Editing an antibody against a DUF3127 domain-containing protein

A tryptophan on the surface of a DUF3127 domain-containing protein from Allomuricauda offers a binder a broad aromatic face. Elsewhere in the same site lie a second tryptophan, polar loops and a helical stretch rich in aspartate. The binder here is an antibody Fv, made of heavy chain (HC) and light chain (LC) variable domains. All structures and binding effects are predictions rather than measurements, and they may be mistaken.

Target sequence: MDIDIIGVVHHKGEIETFGQNGFQKATVTMMTVEQNPQYYPVELWQHNTDLLDDLEEGKNYKIRCGLRGRIGETQNGSRAFLSLVGWKVTPL

Starting design: VH: QVQLVQSGAEVKKPGASVKVSCKASGYTFKKHSIHWVRQAPGQGLEWMGWIKPKSGETNFAQIFQGRVTLTRDTSISTAYMDLNRLKSDDTAVYYCARTLRGVEPDPDYDRQVWGAGTTVTVSS VL: DIQMTQSPSSLSASVGDRVTITCQASQDIGFFVNWYQQQPGKAPKLLIYDTDRLDTGVPSRFSGSGSGTDFTFTISSLQPEDIGTYYCQQSYGTHTFGGGTKLEIK

Backbone model:
């Protein structure tokens, strides 16, 4: 299931590497252009971390994201967790 | 147009090394990872590793650790694959491939591109 | 490295048949599976990436599905030009290929 996040790049996070397989992830915070801005953490996974070079803070983009949900165990029981996983960028 | 042009066929003896080049044109070399894949005669595809041309960062399949070195020269938009201590079962076609990069509306960025392959023959 | 067990290793089908090829990963790899076609004497060609996304220009008779460890590639109605060898590939960590499926037309 895909959704488009449209807005301004508020912050570009650093590339982080996890585990023995070298899984790479970075988070780009997208801010919507509206009277009450919303801030969405868009994650870029693996080869899509290369997209950081196409994103400039303060500029407008559409980022197409897959919705990736999982169940995680917490001290308060099972909980659903959601990630916005960006995979396509369109400059606006 | 986007192209990956590979160096010519090589014939090597066991124990030698080979260096295959992959020259990129028609796009920004630093923006796309380069993968190396080989295929022995009559066999399937075998992933060897990737390199990120901007940083020089690499990753390798476990079976090639210690034998393969991936490098690049960004001034001439060229990636290199070095394989040492060659054995007869390293006889294969060696491909370079550029990853896709999801940036619209540029369709040349949003597709994989492969070189034509370089035949390396290892025989005694 | 993550192993991809692809089946069948070969198959023969008629024009118009539905063709199904499967891959099983040795661990959970989410959706990071690609499918390639290779025709004799040519470099591989990407058909499907990230489980179910068709590369540009790929006919809609090709499809992919699955998640976690079990993945399926389908040709809904086989055409004469679909002859070749098909490979799955995981891209979760390293980029291991499956063993391939040689597809022949009866």
């Amino acid at each position: 299931m895909d959704i488009d996040i449209i807005g301004v790049v508020h912050h570009k996070g650093e590339i982080e590497t996890f585990g023995q397989n070298g899984f790479q992830k970075a988070t780009v915070t997208m801010m919507t252009v509206e009277q009450n801005p919303q801030y969405y953490p868009v994650e870029l996974w693996q080869h899509n971390t290369d997209l950081l070079d196409d994103l400039e803070e303060g500029k407008n983009y559409k980022i197409r994201c897959g919705l990736r949900g999982r169940i995680g165990e917490t001290q308060n029981g099972s909980r659903a967790f959601l990630s916005l996983v960006g995979w396509k960028v369109t400059p606006l | 147009q986007v192209q990956l042009v590979q160096s010519g066929a090589e014939v090597k003896k066991p124990g030698a090394s080979v260096k295959v080049s992959c020259k990129a044109s028609g796009y920004t070399f630093k923006k796309h990872s380069i993968h190396w894949v080989r295929q022995a005669p009559g066999q399937g595809l075998e992933w060897m590793g990737w390199i990120k041309p901007k940083s020089g960062e690499t990753n390798f399949a476990q079976i090639f650790q210690g034998r393969v070195t991936l490098t690049r020269d960004t001034s001439i938009s060229t990636a290199y694959m070095d394989l040492n201590r060659l054995k007869s079962d390293d006889t294969a076609v060696y491909y370079c491939a550029r990853t896709l990069r999801g940036v619209e509306p540029d369709p040349d960025y949003d597709r994989q591109v492969w070189g034509a392959g370089t035949t390396v023959t290892v025989s005694s | 490295d993550i192993q991809m067990t692809q089946s069948p290793s070969s198959l023969s089908a008629s024009v118009g048949d539905r063709v199904t090829i499967t891959c099983q990963a040795s661990q959970d790899i989410g959706f990071f599976v690609n499918w390639y076609q290779q025709q004799p004497g040519k470099a591989p060609k990407l058909l499907i990436y990230d489980t179910d996304r068709l590369d540009t220009g790929v006919p809609s008779r090709f499809s992919g599905s699955g998640s976690g460890t079990d993945f399926t590639f389908t040709i809904s109605s086989l055409q004469p030009e679909d002859i070749g060898t098909y490979y799955c590939q995981q891209s979760y960590g390293t980029h291991t290929f499956g063993g391939g499926t040689k597809l022949e037309i009866k």

Residues are numbered sequentially along each chain, not by an antibody scheme. Binder residues carry HC or LC, and all others belong to the target. Each mutant is made from the baseline, the best design so far, and compared with it.

Mutant 1. With HC Thr99Asn in place, predicted binding is far weaker than for the baseline. The threonine, in CDR-H3, has no lasting contact with the target, and the mutant cannot be placed reliably, so contacts do not explain the loss. A threonine's branched side chain may help shape the loop. The edit is dropped.

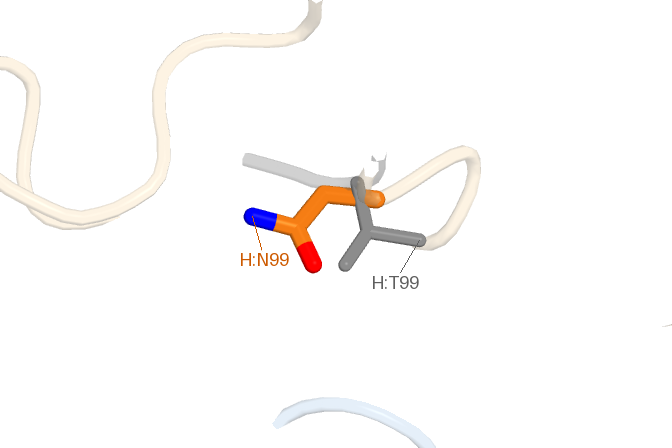
HC Thr99Asn is overlaid on the baseline pose, with the old side chain gray and the new one orange; target residues, blue in close-ups, are too distant to appear. Here and below, any dashes link polar atoms that lie close in one sampled model; the discussion ignores those that don't recur across predictions.

Mutant 2. With HC Lys52His, HC Thr99Asn, HC Pro105Asn and LC Thr51Ala, the binder is predicted to grip the target far worse. Of the original residues, only HC Lys52 makes steady contact, through a hydrogen bond to Gln24. The mutant's position on the target is uncertain. HC Thr99Asn is damaging alone and could account for the result, so the other edits cannot be judged. None is kept.

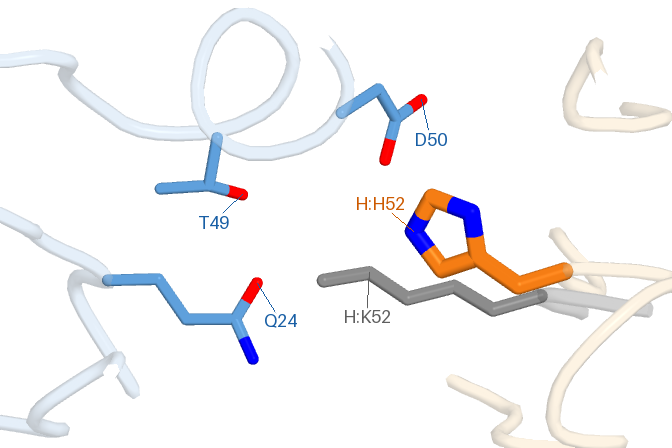
HC Lys52His is shown with target Gln24, Thr49 and Asp50.

Mutant 3. Combining HC Lys31Glu, HC Lys52Tyr, HC Gly102Pro and LC Arg53Lys greatly destabilizes the modelled complex. In the baseline, HC Lys31 forms a salt bridge with Asp54, HC Lys52 bonds to Gln24, and HC Gly102 pairs backbone to backbone with Val89. LC Arg53 bridges to Asp2 and rests against Trp87. No dependable pose emerges for the mutant. Glutamate could repel Asp54, and proline, rigid and lacking an amide hydrogen, could disturb the backbone pairing, but neither effect is isolated. The baseline stands.

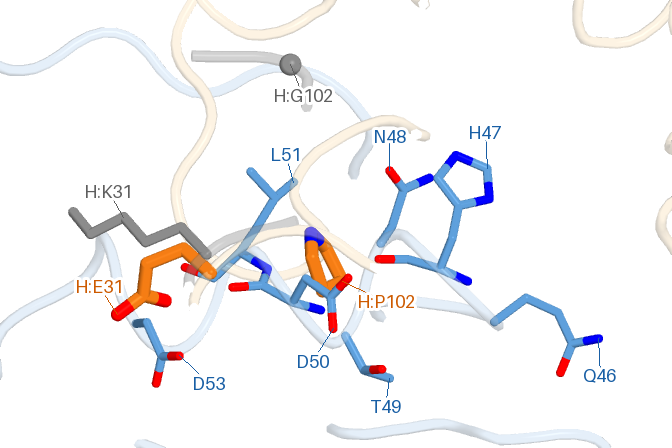
HC Gly102Pro and HC Lys31Glu are overlaid on the baseline pose, with target residues including His47, Asp50 and Asp53.

Mutant 4. Introducing HC Arg101Tyr and HC Val103Asp is expected to lower binding sharply. HC Arg101 lies against Asp50, bonds to its backbone and forms a salt bridge with Asp54, which HC Val103 also touches. The new contacts cannot be assigned with confidence, but removing a positive charge and adding a negative one probably suits this acidic patch poorly. Both edits are discarded.

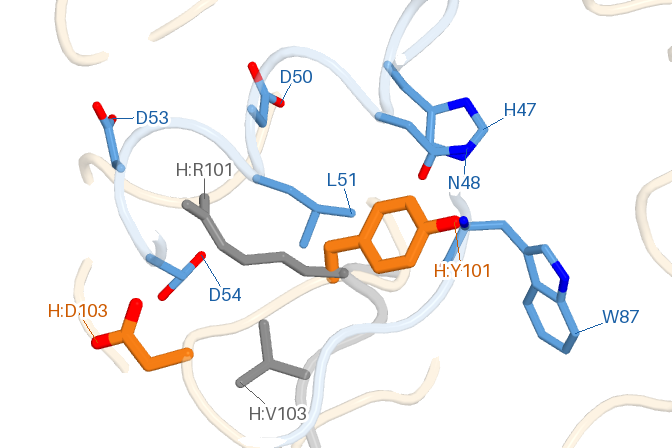
HC Arg101Tyr and HC Val103Asp are overlaid on the baseline pose, with target residues including Asp50, Leu51 and Asp54.

Mutant 5. With LC Ser91His in place, computed binding is about the same as for the baseline. The serine, in CDR-L3, only grazes Gln46, whereas the histidine bonds to it through its own backbone. LC Thr94 gains contact with Asn21, but LC Tyr92 loses its backbone bond to Gln46. These changes may cancel, and the serine stays.

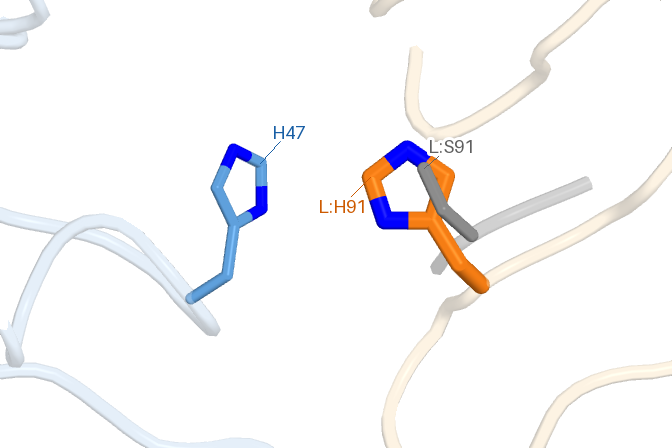
LC Ser91His is shown with target His47.

Mutant 6. With LC Phe32Ser and LC His95Tyr, the binder is predicted to grip the target far better. In CDR-L1, a phenylalanine pressed against Trp45 and Gln46 gives way to a serine that just brushes Trp45. In CDR-L3, a histidine without steady contact becomes a tyrosine that lies against Gln46 and hydrogen bonds to the His47 backbone. HC Lys52 gains a salt bridge with Asp50, HC Asn59 bonds to the Asn21 backbone and HC Thr99 meets His47, although the links from HC Asp110 to Lys88 and LC Tyr92 to Gln46 disappear. Less bulk in one loop and more reach in the other may let both chains settle better. The pair enters the baseline together.

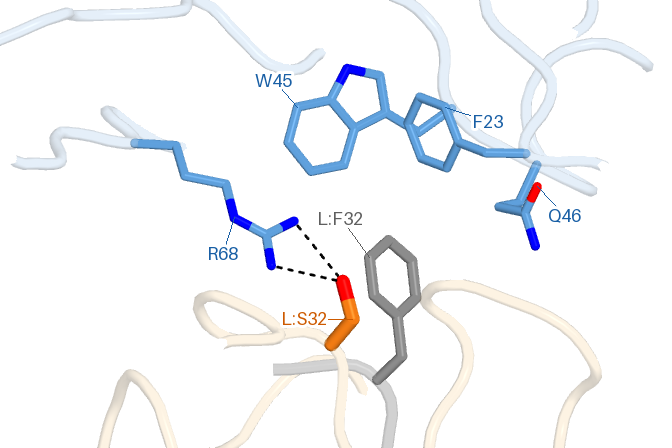
LC Phe32Ser is shown with target Phe23, Trp45, Gln46 and Arg68.

Mutant 7. The edit LC Gly30Ser stabilizes the modelled complex. The glycine has no steady partner, while the serine sits against Trp45, and the salt bridge from HC Asp110 to Lys88 returns. A small side chain here seems to add contact with the indole ring without crowding it. This mutant becomes the baseline.

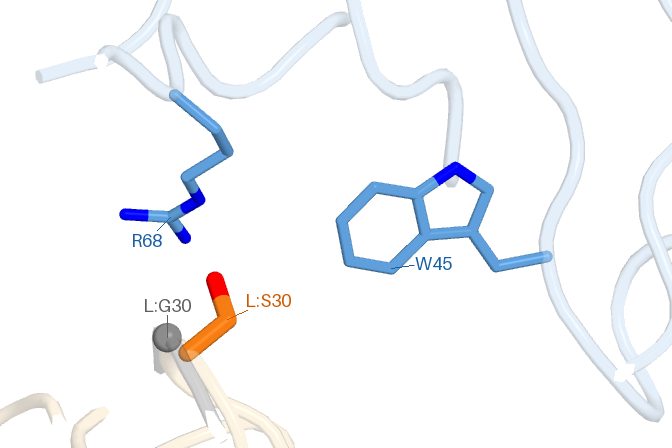
LC Gly30Ser is shown with target Trp45 and Arg68.

Mutant 8. Introducing HC His32Lys is expected to leave binding roughly intact. The histidine, in CDR-H1, skims Asp50, and the lysine skims Asp50 and Leu51 without forming a salt bridge. Merely placing a positive charge near the acidic helix appears insufficient, and the edit is not kept.

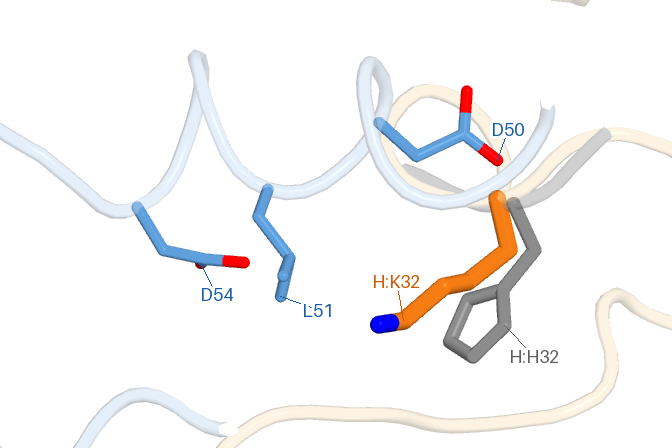
HC His32Lys is shown with target Asp50, Leu51 and Asp54.

Mutant 9. With HC Leu100Pro, HC Asp110Asn, LC Ser32Phe and LC Tyr95His in place, predicted binding is far weaker than for the baseline. HC Pro100 makes fuller contact with His47 than leucine does, but neutral HC Asn110 gives up the Lys88 salt bridge. LC Phe32 meets Phe23 and Trp45, while LC Ser30 loses Trp45 and LC Phe31 loses Val85. LC His95 lacks the bond to His47 and hardly reaches Gln46, and the bridge from HC Lys52 to Asp50 breaks. Reversing mutant 6 is a plausible cause, though the HC edits may contribute. All are dropped.

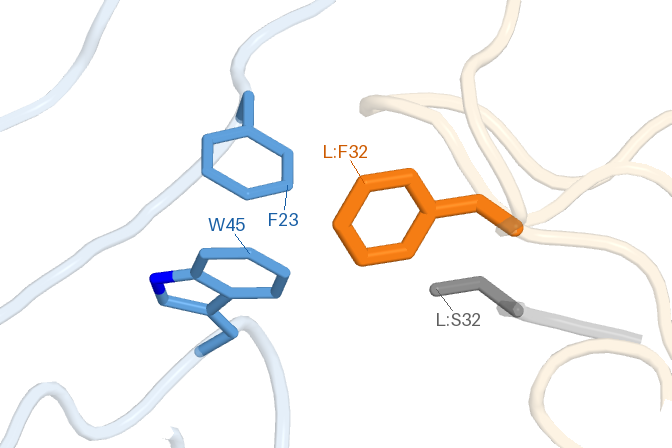
LC Ser32Phe is shown with target Phe23 and Trp45.

Mutant 10. With HC Val103Ile, the binder's predicted grip is about the same. Isoleucine keeps valine's contact with Asp54 and extends to Val89 and Pro91. The position evidently has room for a slightly larger hydrophobic side chain, but the added contact brings no clear benefit, so valine remains.

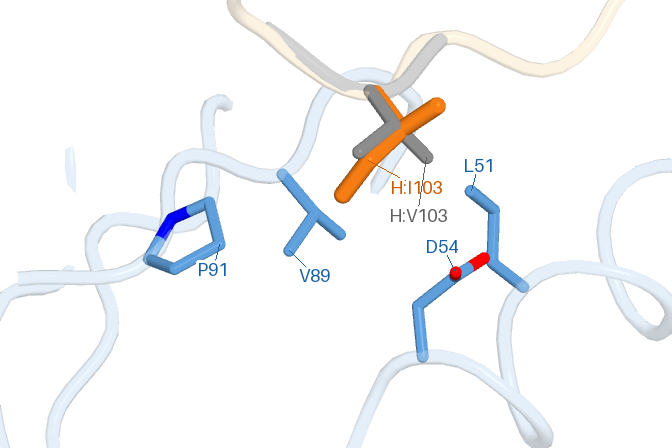
HC Val103Ile is shown with target Leu51, Asp54, Val89 and Pro91.

Mutant 11. The edit HC Asn59Tyr leaves the computed stability of the complex essentially unchanged. The asparagine, in CDR-H2, bonds to the Asn21 backbone. Tyrosine instead bonds to the backbone at Gln20 and Gly22 and lies along Asn21 and Gly22. These may be comparable ways to hold the same loop, and the baseline keeps asparagine.

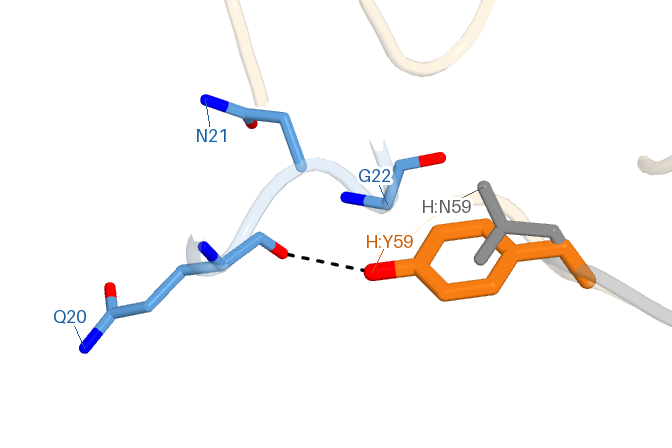
HC Asn59Tyr is shown with target Gln20, Asn21 and Gly22.

Mutant 12. Introducing LC Gly93Asn is expected to lower binding greatly. The glycine's backbone bonds to Gln46, whereas asparagine leans on Asn21. HC Lys52 loses its Asp50 salt bridge and LC Phe31 leaves Trp45 and Val85. New links from LC Asp50 and LC Asp52 to Arg68, and from LC Tyr95 to Gln46, do not compensate. Glycine may allow a CDR-L3 shape on which the wider fit depends, and it is retained.

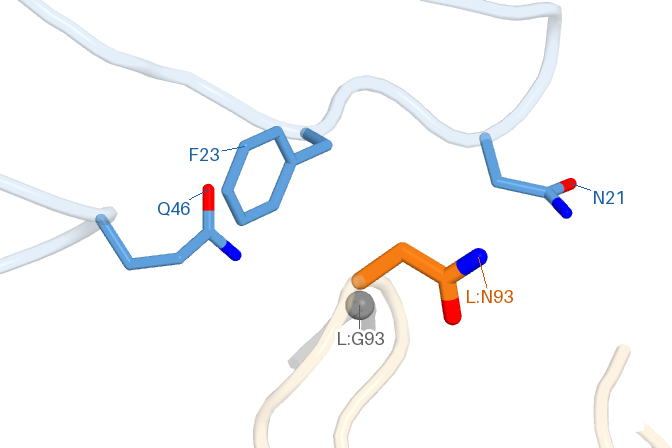
LC Gly93Asn is shown with target Asn21, Phe23 and Gln46.

Mutant 13. With LC Phe31Tyr in place, predicted binding roughly matches the baseline. Phenylalanine touches Trp45, Arg68 and Val85, while tyrosine keeps only Arg68. The contacts do not explain why this costs so little, though either ring can lie against the arginine. The edit is set aside.

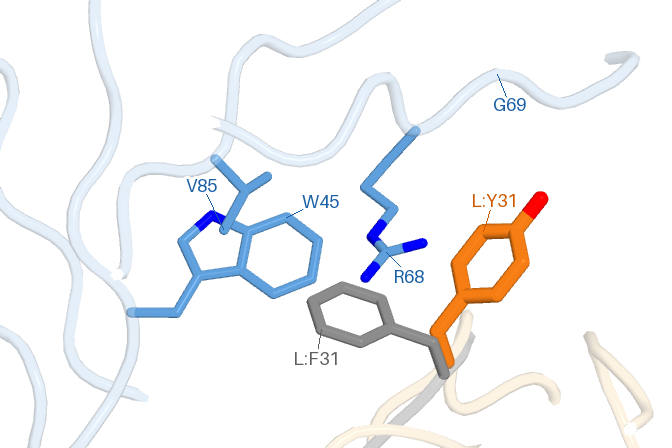
LC Phe31Tyr is shown with target Trp45, Arg68, Gly69 and Val85.

Mutant 14. With LC Ser32Tyr, the modelled binder grips the target far worse. Tyrosine presses on Trp45, which serine scarcely reaches, but LC Ser30 and LC Tyr92 both lose that tryptophan. LC Tyr95 also exchanges its bond to the His47 backbone for one to Gln46. This single edit suggests that a large ring here displaces its neighbours, consistent with mutants 6 and 9. Serine stays.

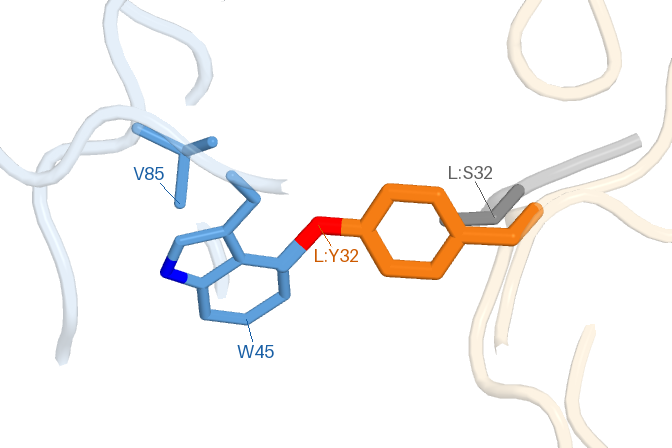
LC Ser32Tyr is shown with target Trp45 and Val85.

Mutant 15. Combining HC Gly102Asn, LC Tyr49Phe, LC Asp52Lys and LC Ser91Ala stabilizes the modelled complex. HC Asn102 preserves the backbone pairing with Val89 and adds contact with Trp87 and Lys88. LC Phe49, in the framework, still rests on Trp87, LC Ala91 keeps a backbone bond to Gln46, and LC Lys52 makes a faint new contact with Met1. Hydrogen bonds form from LC Thr94 to Asn21 and LC Tyr95 to Gln46, while HC Glu104 loses its bond to Thr90 and HC Asp110 its bridge to Lys88. The added packing may help, but no edit can be credited alone. All four are carried forward.

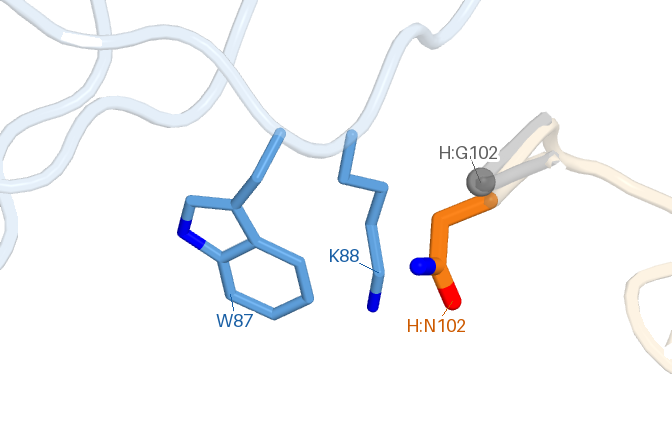
HC Gly102Asn is shown with target Trp87 and Lys88.

Mutant 16. Introducing HC Leu100Pro and LC Tyr95Ser is expected to lower binding. Proline again sits against His47, which leucine only brushes, but serine loses the tyrosine's hold on Gln46 and His47. The links from HC Lys52 to Gln24, HC Thr99 to Asp50 and LC Tyr92 to Trp45 also go. Serine is probably too short to substitute, although proline may share the blame. Neither edit is kept.

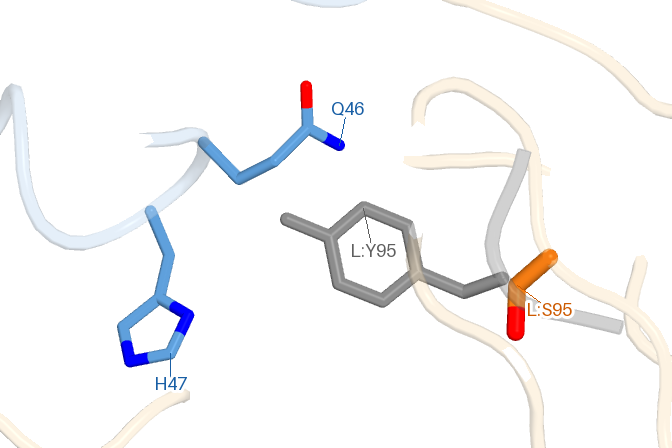
LC Tyr95Ser is shown with target Gln46 and His47.

The best design overall is mutant 15, which carries HC Gly102Asn together with LC Gly30Ser, LC Phe32Ser, LC Tyr49Phe, LC Asp52Lys, LC Ser91Ala and LC His95Tyr. It is predicted to bind far better than the start, and its interface is modelled with confidence.

Final design: VH: QVQLVQSGAEVKKPGASVKVSCKASGYTFKKHSIHWVRQAPGQGLEWMGWIKPKSGETNFAQIFQGRVTLTRDTSISTAYMDLNRLKSDDTAVYYCARTLRNVEPDPDYDRQVWGAGTTVTVSS VL: DIQMTQSPSSLSASVGDRVTITCQASQDISFSVNWYQQQPGKAPKLLIFDTKRLDTGVPSRFSGSGSGTDFTFTISSLQPEDIGTYYCQQAYGTYTFGGGTKLEIK

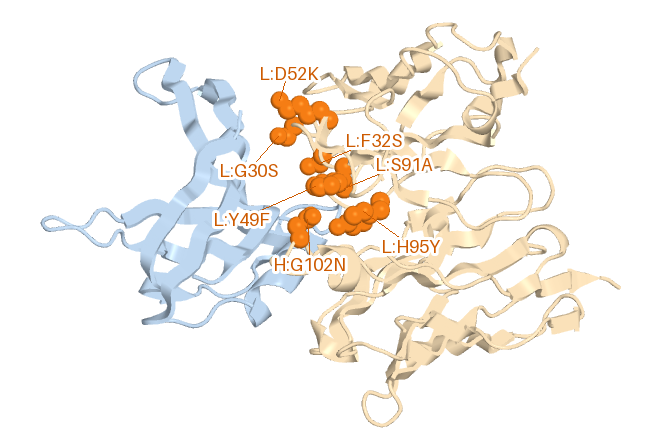
The final complex is shown with the target pale blue, the binder pale orange and side chains that differ from the start as orange spheres.

Around Trp45, the predictions favor small side chains at LC Ser30 and LC Ser32, with aromatic contact supplied by LC Phe31 and LC Tyr92. At Gln46 and His47, they favor the reach and hydrogen bonding of LC Tyr95, alongside a flexible LC Gly93 and a threonine at HC position 99. The acidic helix is met by positive charges from HC Lys31, HC Lys52, HC Lys54 and HC Arg101. Along the strand, HC Asn102 and HC Glu104 pair with the Val89 backbone, the glutamate bridges to Lys88, and LC Phe49 and LC Arg53 cover Trp87.

The predictions argue against a large ring at LC position 32 and asparagine at LC position 93 or HC position 99. With less certainty, since the edits come in groups, they also disfavor acidic side chains facing Asp54, proline at HC positions 100 and 102, and a shorter replacement for LC Tyr95.